A binder at this site has to serve several kinds of chemistry at once. The target, a cystatin domain-containing protein from Acinetobacter, presents acidic side chains on a helix, lysines along a strand, and exposed backbone among hydrophobic side chains. Covering a polar group strips it of water, a cost best repaid by a well-placed partner.

Target sequence: MRLSIIGALAVAMTVLVKDKAVKCKKFELTDVSSGELIAARTLATEGQYFAIHEMVAKIQLIDDKGNKYQVTYEMLADTSSANFKKFEEMDYELQLKLNAESLENPSS

The binder is an antibody Fv, starting from: VH: QITLKESGPTLVKPTQTLTLTCTFSGFSPYLTVLQVSWIRQPPGKALEWLASIYSDDRKFYNPSLKSRLTVTKDTSKNQVVLTMTNMDPVDTATYYCARMRDFNLVYWGQGTLVTVSS VL: DIQMTQSPSSLSTSVGDRVTITCRASQDVEDFLAWYQQKPGKAPKLLIYDADRLQSGVASRFSGSGSGTDFTFTISSLQPEDVATYFCQQDYDAEFTFGQGTKLEIK

Computed backbone of the complex, before any changes:
Amino acid sequence: MRLSIIGALAVAMTVLVKDKAVKCKKFELTDVSSGELIAARTLATEGQYFAIHEMVAKIQLIDDKGNKYQVTYEMLADTSSANFKKFEEMDYELQLKLNAESLENPSS
Amino acid sequence: QITLKESGPTLVKPTQTLTLTCTFSGFSPYLTVLQVSWIRQPPGKALEWLASIYSDDRKFYNPSLKSRLTVTKDTSKNQVVLTMTNMDPVDTATYYCARMRDFNLVYWGQGTLVTVSS
Amino acid sequence: DIQMTQSPSSLSTSVGDRVTITCRASQDVEDFLAWYQQKPGKAPKLLIYDADRLQSGVASRFSGSGSGTDFTFTISSLQPEDVATYFCQQDYDAEFTFGQGTKLEIK
Repeated sequence: MRLSIIGALAVAMTVLVKDKAVKCKKFELTDVSSGELIAARTLATEGQYFAIHEMVAKIQLIDDKGNKYQVTYEMLADTSSANFKKFEEMDYELQLKLNAESLENPSS
Repeated sequence: QITLKESGPTLVKPTQTLTLTCTFSGFSPYLTVLQVSWIRQPPGKALEWLASIYSDDRKFYNPSLKSRLTVTKDTSKNQVVLTMTNMDPVDTATYYCARMRDFNLVYWGQGTLVTVSS
Repeated sequence: DIQMTQSPSSLSTSVGDRVTITCRASQDVEDFLAWYQQKPGKAPKLLIYDADRLQSGVASRFSGSGSGTDFTFTISSLQPEDVATYFCQQDYDAEFTFGQGTKLEIK
């Protein structure tokens, strides 16, 4: 089982499900293996940023009913920089949680 | 900053096919997200959505015009192309391309007036 | 098809006045509604998205409210540069539709 953290988006993101827009105001950021990060980097084509592909591997968007949606590179590349800052903040918080678990008796 | 520009003929004859190109600039060619809607506006009238193309190549068309419309993209050229067949004088309008972000039409080209007349 | 109906179709008021424009959707579109300003000879400019969110760089005198089927756009204190046609648009589904527009003039 993987450790994850729920965060709030600074600006809502929209997922196109078939032909309907679904608005998400939250996200789940989940720890991934080093192999998954490497695999994410291999998806990059010329001009694409590895960091965005790595974040794609970690994030699902959450709608108001709790349904989760995968993100694409293009969604993360095009969203507000305030949202990307939220992803980075929550990734840092997740790393703190992982470190606390490795030091015995971690609080969560 | 991303900019958009529509290009194509400004005068077409009835029954001809209109081809319009929307060209993006402002980012690396391979980082530009090609999610575009085409909208037209007859002189003095309301905006009418024509077609959209998403980064994953899904395409959607105005149901009343679907049989006449095709939208495609060429990511290597940062271009989106609209084709509209069987033009008629009622299709005289300013044609815009607009870039979508979270389904909002955030950036618009300046528009190009296309006149359809004999 | 989701039809959008704006009211009024035209409006003439004085500088400093509060302006209210309404938009009604033919079905529930939640908060997937945007407002655009279009000045003569120019492309539309996005002002409000998600019914009530102000687009970056847009003056704070512009605002939006509503959800479901009934939406309101407000200019708190009309300025001379606000002379334009205003359009609402639903983006609830991929087949976008616009209101017919409201032409705003200053007396």

Binder residues carry H: for the heavy chain or L: for the light chain, and target residues have no prefix. Numbering is sequential along each chain and follows no antibody scheme. All structures and effects on binding here are computed predictions, not measurements.

In the starting model, the heavy chain meets the target around Thr14, Leu16, Glu74 and Asp78, while the light chain lies along Asp19 to Lys23. Each trial makes one mutation in the running best, initially this starting design.

## Trial 1: H:Y30G

In the model, H:Y30G appears to boost binding. The tyrosine, in CDR-H1, has no consistent partner on the target, whereas the glycine backbone hydrogen-bonds to Tyr73. H:Leu31 also comes to rest against Ala77, and L:Tyr92 against Lys20. Glycine allows backbone shapes that other residues resist, so the loop can probably settle closer. The mutation is carried forward.

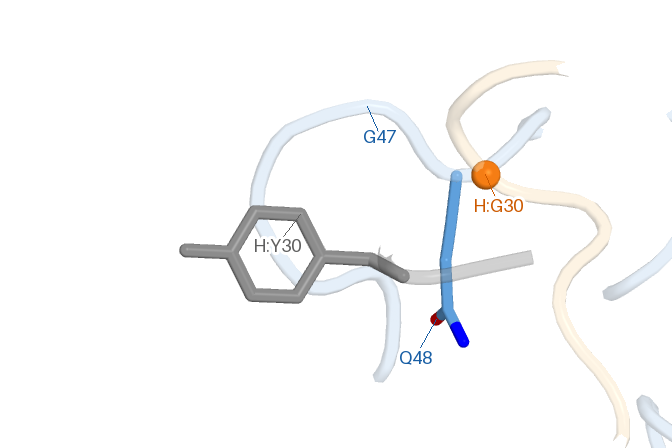
H:Y30G near Gly47 and Gln48, with the old binder laid onto the new pose, the old side chain in gray, the new residue in orange and target residues in blue. These views use one predicted model apiece and draw its polar contacts as dashes; only those that persist from model to model count as bonds in the text.

## Trial 2: H:V33H

H:V33H yields a binder predicted to grip the target far less firmly than the running best. This CDR-H1 valine fits against Glu74 and Asp78, while histidine only grazes Glu74. H:Leu31 loses Tyr49 and L:Tyr92 loses Lys20, although H:Arg58 gains a hydrogen bond to the Lys18 backbone. The ring is probably too large to sit here without disturbing its neighbours, and valine stays.

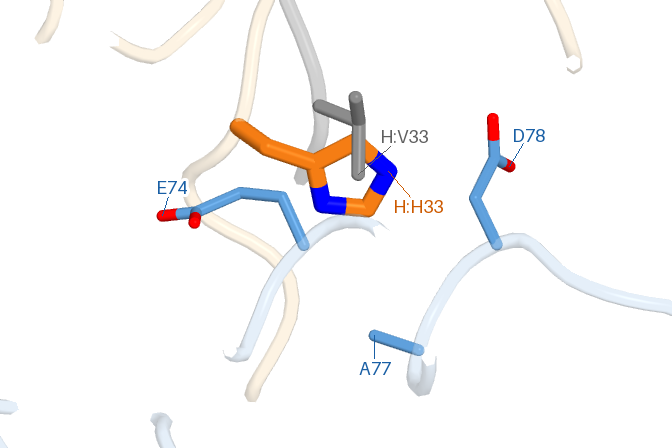
H:V33H with the target's Glu74, Ala77 and Asp78.

## Trial 3: H:F103S

Due to H:F103S, the modelled interaction is undermined. The CDR-H3 phenylalanine covers Thr14, Leu16 and Ala21, and serine trades that packing for a hydrogen bond to Thr14. Other contacts shift: L:Asp31 and L:Phe32 reach Lys25, for example, while L:Phe32 leaves Ala21. The gains apparently cannot replace an aromatic ring buried against a largely nonpolar patch, so phenylalanine is kept.

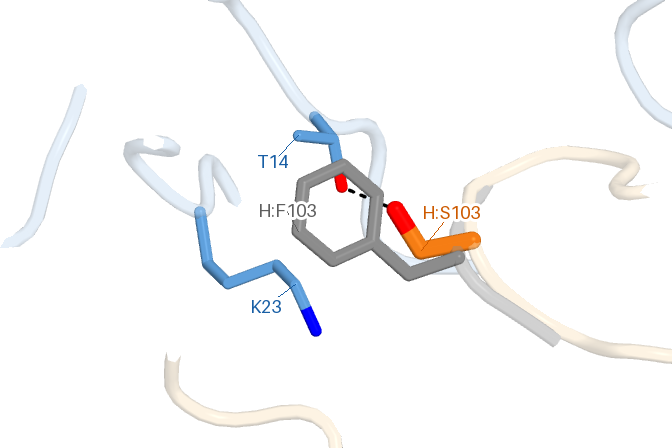
H:F103S beside Thr14 and Lys23, with the old binder laid onto the new pose.

## Trial 4: H:D102N

Given H:D102N, the binder is expected to bind the target better. The CDR-H3 aspartate rests on Thr14 and hydrogen-bonds to its backbone. Asparagine bonds to the backbone of both Ala12 and Thr14, and lies against Met13.

The two side chains are nearly the same shape, but a charged aspartate only accepts hydrogen bonds, whereas asparagine can also donate them. That likely suits exposed backbone, which offers both NH and carbonyl groups. H:D102N joins H:Y30G in the running best.

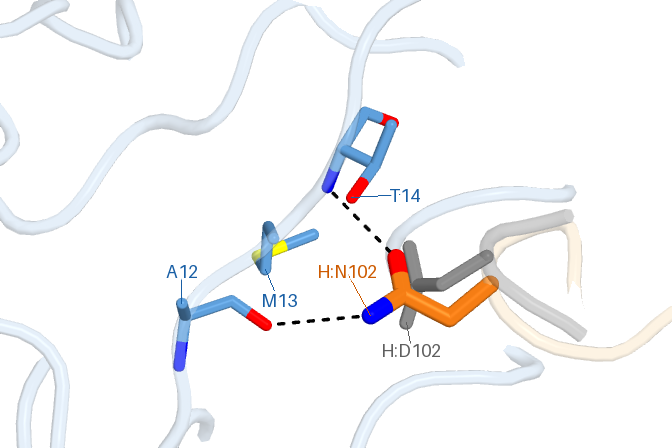
H:D102N alongside Ala12, Met13 and Thr14 of the target.

## Trial 5: H:R58L

Checked in silico, H:R58L looks like a large downgrade. The CDR-H2 arginine both lies against Leu16 and hydrogen-bonds to its backbone. Leucine makes only glancing contact with Leu16 and Lys18, and the light chain loses packing at Asp19 and Lys20. Pairing leucine with leucine sounds reasonable, but this position seems to need reach and a hydrogen-bond donor. Arginine remains.

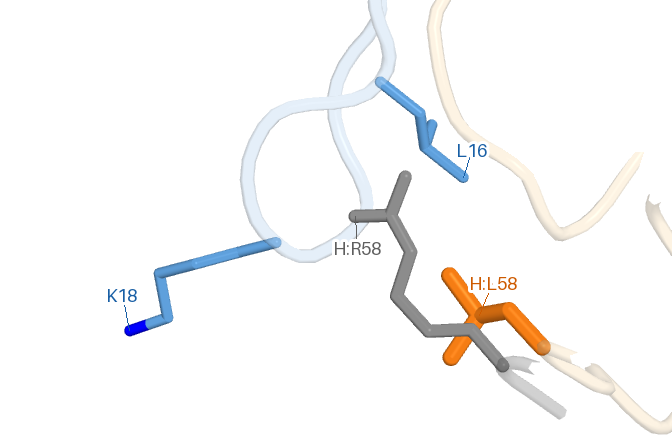
H:R58L with the target's Leu16 and Lys18.

## Trial 6: H:S55I

For this binder, H:S55I is predicted to hinder binding. Both residues touch Glu74 from CDR-H2, and the only other change is an added hydrogen bond from H:Arg58 to the Lys18 backbone. The contacts therefore do not explain the loss. Possibly a bulky nonpolar group hampers hydration of the glutamate. Serine is retained.

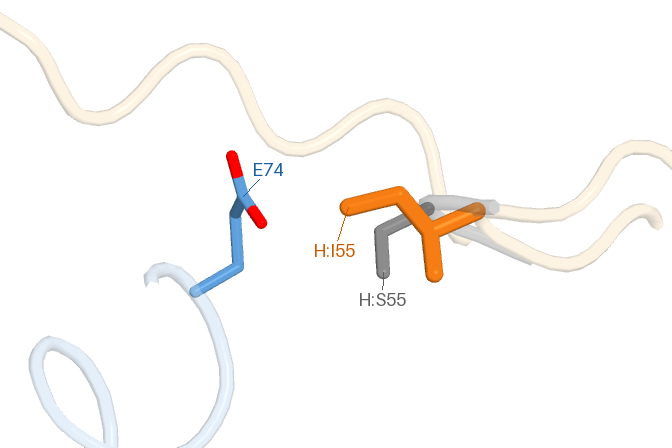
H:S55I next to the target's Glu74.

## Trial 7: H:R58Q

By the calculation, H:R58Q appears to compromise binding. Glutamine only brushes Leu16 and Lys18, giving up arginine's packing and backbone hydrogen bond at Leu16. A new salt bridge from H:Arg101 to Asp78 and a hydrogen bond from H:Asn102 to Thr14 do not make up the difference. Glutamine can donate hydrogen bonds but is probably too short to do so here, and it is dropped.

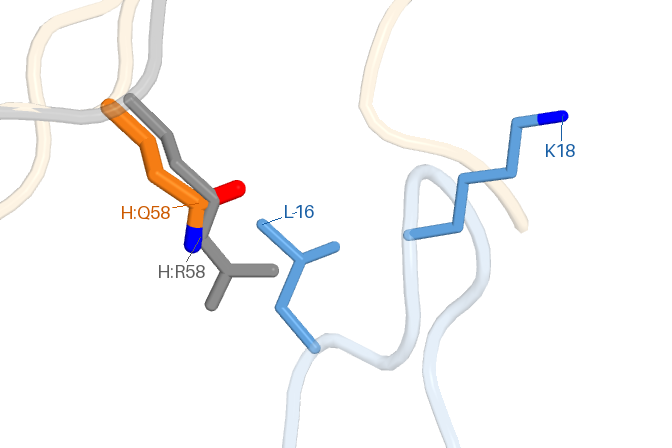
H:R58Q shown with Leu16 and Lys18 of the target.

## Trial 8: L:D50K

L:D50K gives a binder whose computed grip is far weaker than that of the running best. The CDR-L2 aspartate forms a salt bridge with Lys23. The lysine variant cannot be placed reliably on the target, so there are no new contacts to interpret. Replacing an attractive pair with two positive charges is the likely cause. Aspartate stays.

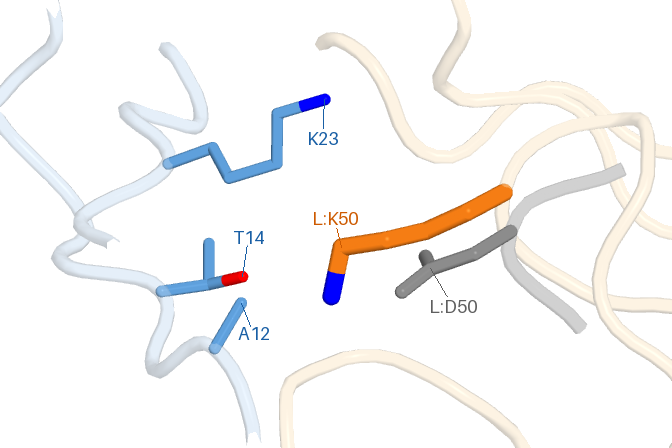
L:D50K with the target's Ala12, Thr14 and Lys23.

## Trial 9: H:L31V

With H:L31V, the predicted interaction is weakened. Leucine in CDR-H1 lies against Tyr49 and Ala77, and valine keeps both partners, so the contacts alone leave the result unexplained. Valine is shorter and branches nearer the backbone, and may fill the same space less snugly. The running best keeps leucine.

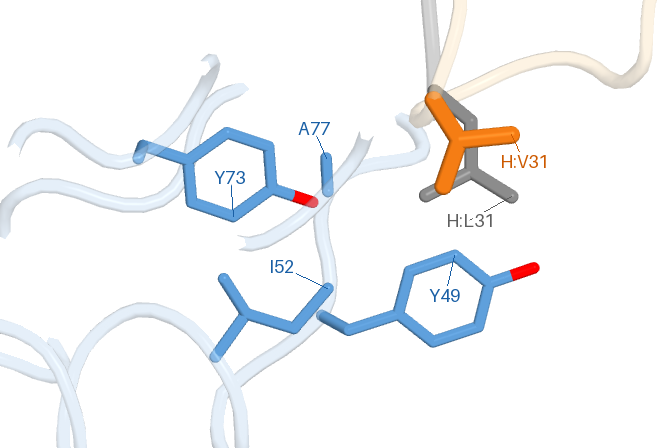
H:L31V among the target's Tyr49, Ile52, Tyr73 and Ala77.

## Trial 10: H:T32Q

If the binder is given H:T32Q, it is expected to bind about as well as before. Threonine and glutamine each make only marginal contact with Glu74. Although this CDR-H1 position lies between two packing residues, its own side chain seems to contribute little. The mutation is not carried forward.

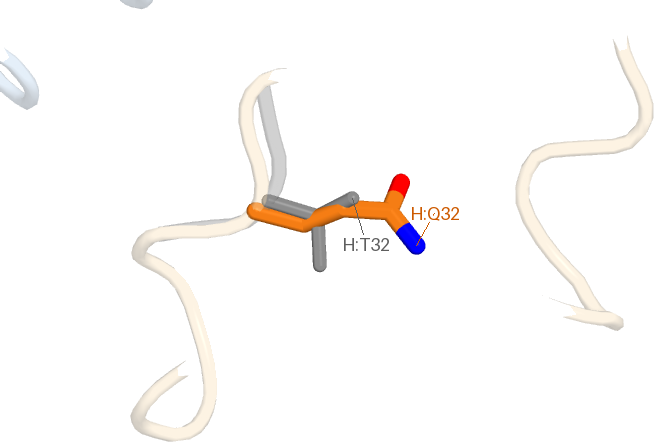
H:T32Q, with no target residue close enough to be drawn.

## Trial 11: H:V33Y

Modelled on the running best, H:V33Y looks like a severe downgrade. Tyrosine preserves valine's contacts with Glu74 and Asp78 and adds a hydrogen bond to Asp78, while H:Gly30 gains a backbone bond to Gly47. Yet, as with histidine, H:Leu31 loses Tyr49 and L:Tyr92 loses Lys20. Accommodating the ring probably costs more than the extra bonds return, and valine is kept.

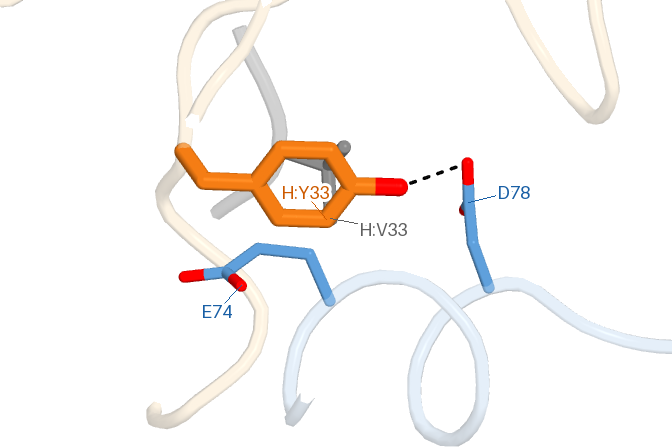
H:V33Y beside the target's Glu74 and Asp78.

## Trial 12: H:R58W

In this binder, H:R58W greatly hinders predicted binding. Tryptophan loses both of arginine's interactions with Leu16 and merely skims Lys18. It is large and carries a donor, but its rigid ring presumably cannot follow the path of a flexible arginine to the backbone. The running best is unchanged.

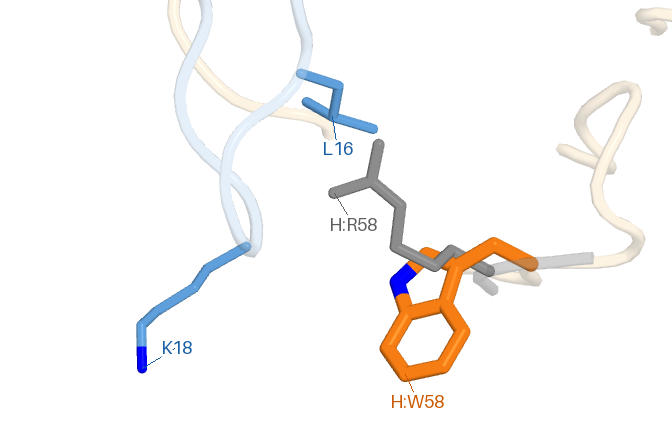
H:R58W near Leu16 and Lys18 of the target.

## Trial 13: H:S55D

According to the model, H:S55D appears to be neutral. Aspartate touches Glu74 as serine does and adds a hydrogen bond to Thr72, but it also brings negative charge close to the glutamate. The two effects may roughly cancel. Taken with isoleucine, this suggests that small polar residues suit the position. Serine stays.

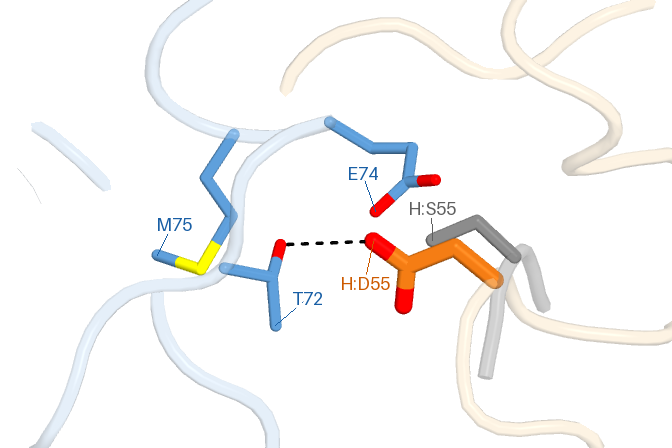
H:S55D with the target's Thr72, Glu74 and Met75.

## Trial 14: L:D31W

L:D31W produces a binder expected to hold the target less firmly than the running best. The CDR-L1 aspartate pairs with Lys23, whereas tryptophan spreads over Ala12, Lys23 and Lys25. L:Asp91 picks up a salt bridge to Lys23 and H:Asn102 gains a hydrogen bond to Thr14, but L:Tyr92 leaves Lys20. Broader contact seems a poor exchange for a well-placed charge among lysines, so aspartate remains.

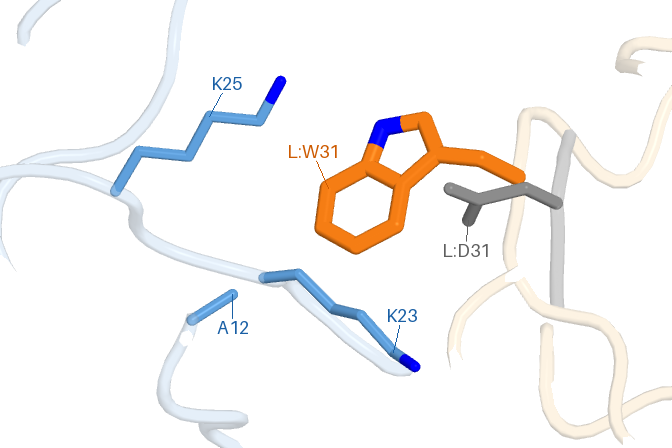
L:D31W alongside the target's Ala12, Lys23 and Lys25.

## Trial 15: H:G30R

Due to H:G30R, the computed interaction is undermined. Arginine keeps glycine's backbone hydrogen bond to Tyr73 and adds packing against Gly47 and Tyr49, so no lost contact accounts for the result. Since glycine outperforms both tyrosine and arginine, the loop may benefit from its backbone freedom or its lack of bulk. Glycine is retained.

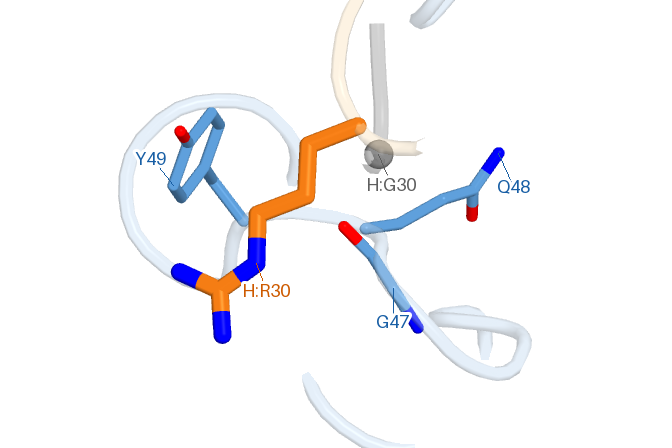
H:G30R with the target's Gly47, Gln48 and Tyr49.

## Trial 16: H:V33R

Given H:V33R, the binder is predicted to bind the target far worse. Arginine lies against Glu74 and forms a salt bridge with it, but lacks valine's contact with Asp78. H:Arg101 now touches Asp78 and H:Arg58 bonds to the Lys18 backbone, while H:Leu31 loses both Tyr49 and Ala77. All three larger replacements separate H:Leu31 from Tyr49, suggesting that fit matters more here than complementary charge. Valine stays.

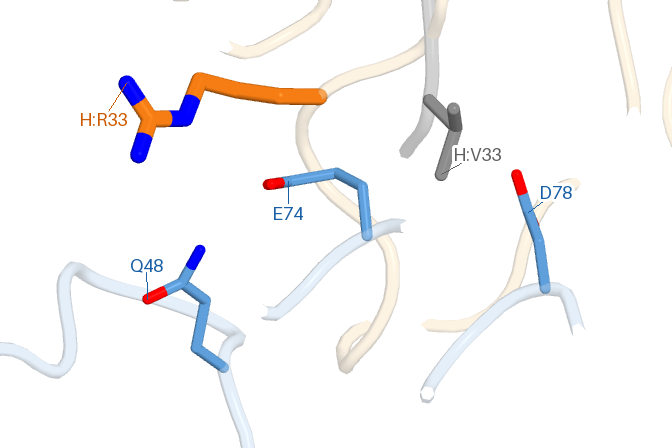
H:V33R near the target's Gln48, Glu74 and Asp78.

## What this target wants

The overall best design carries H:Y30G and H:D102N. It is predicted to bind far better than the start, and its interface is modelled with confidence.

Final sequence: VH: QITLKESGPTLVKPTQTLTLTCTFSGFSPGLTVLQVSWIRQPPGKALEWLASIYSDDRKFYNPSLKSRLTVTKDTSKNQVVLTMTNMDPVDTATYYCARMRNFNLVYWGQGTLVTVSS VL: DIQMTQSPSSLSTSVGDRVTITCRASQDVEDFLAWYQQKPGKAPKLLIYDADRLQSGVASRFSGSGSGTDFTFTISSLQPEDVATYFCQQDYDAEFTFGQGTKLEIK

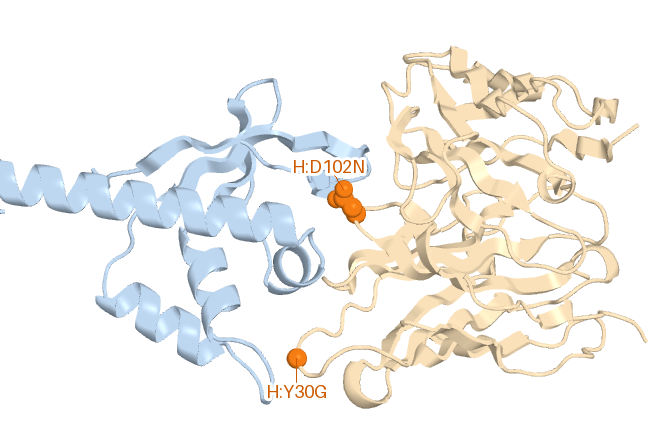
The whole final complex, with the target in pale blue, the binder in pale orange and the side chains that differ from the start as orange spheres.

The predictions favor a compact CDR-H1 against the helix: glycine at H:30 with its backbone bonded to Tyr73, leucine at H:31 against Tyr49 and Ala77, and a small valine at H:33 against Glu74 and Asp78. There is some latitude nearby, as H:32 accepts glutamine and H:55 accepts either serine or aspartate.

From Ala12 to Leu16, they favor backbone hydrogen bonds combined with packing: an amide at H:102, an aromatic ring at H:103 and a long, flexible arginine at H:58. At Lys23, they favor acidic side chains at L:31 and L:50. The modelled interface also includes the salt bridges from H:Arg99 to Asp78 and L:Asp93 to Lys20, aromatic packing by H:Tyr54, H:Phe60 and L:Phe32, and backbone bonds from L:Tyr92 and L:Ala94, although no trial tests these positions.

The predictions argue most strongly against bulk at H:33, hydrophobic replacements at H:58 and positive charge at L:50. They also counsel against choosing a side chain just for its added contacts, since at this site a larger residue can touch more of the target and still lower predicted binding.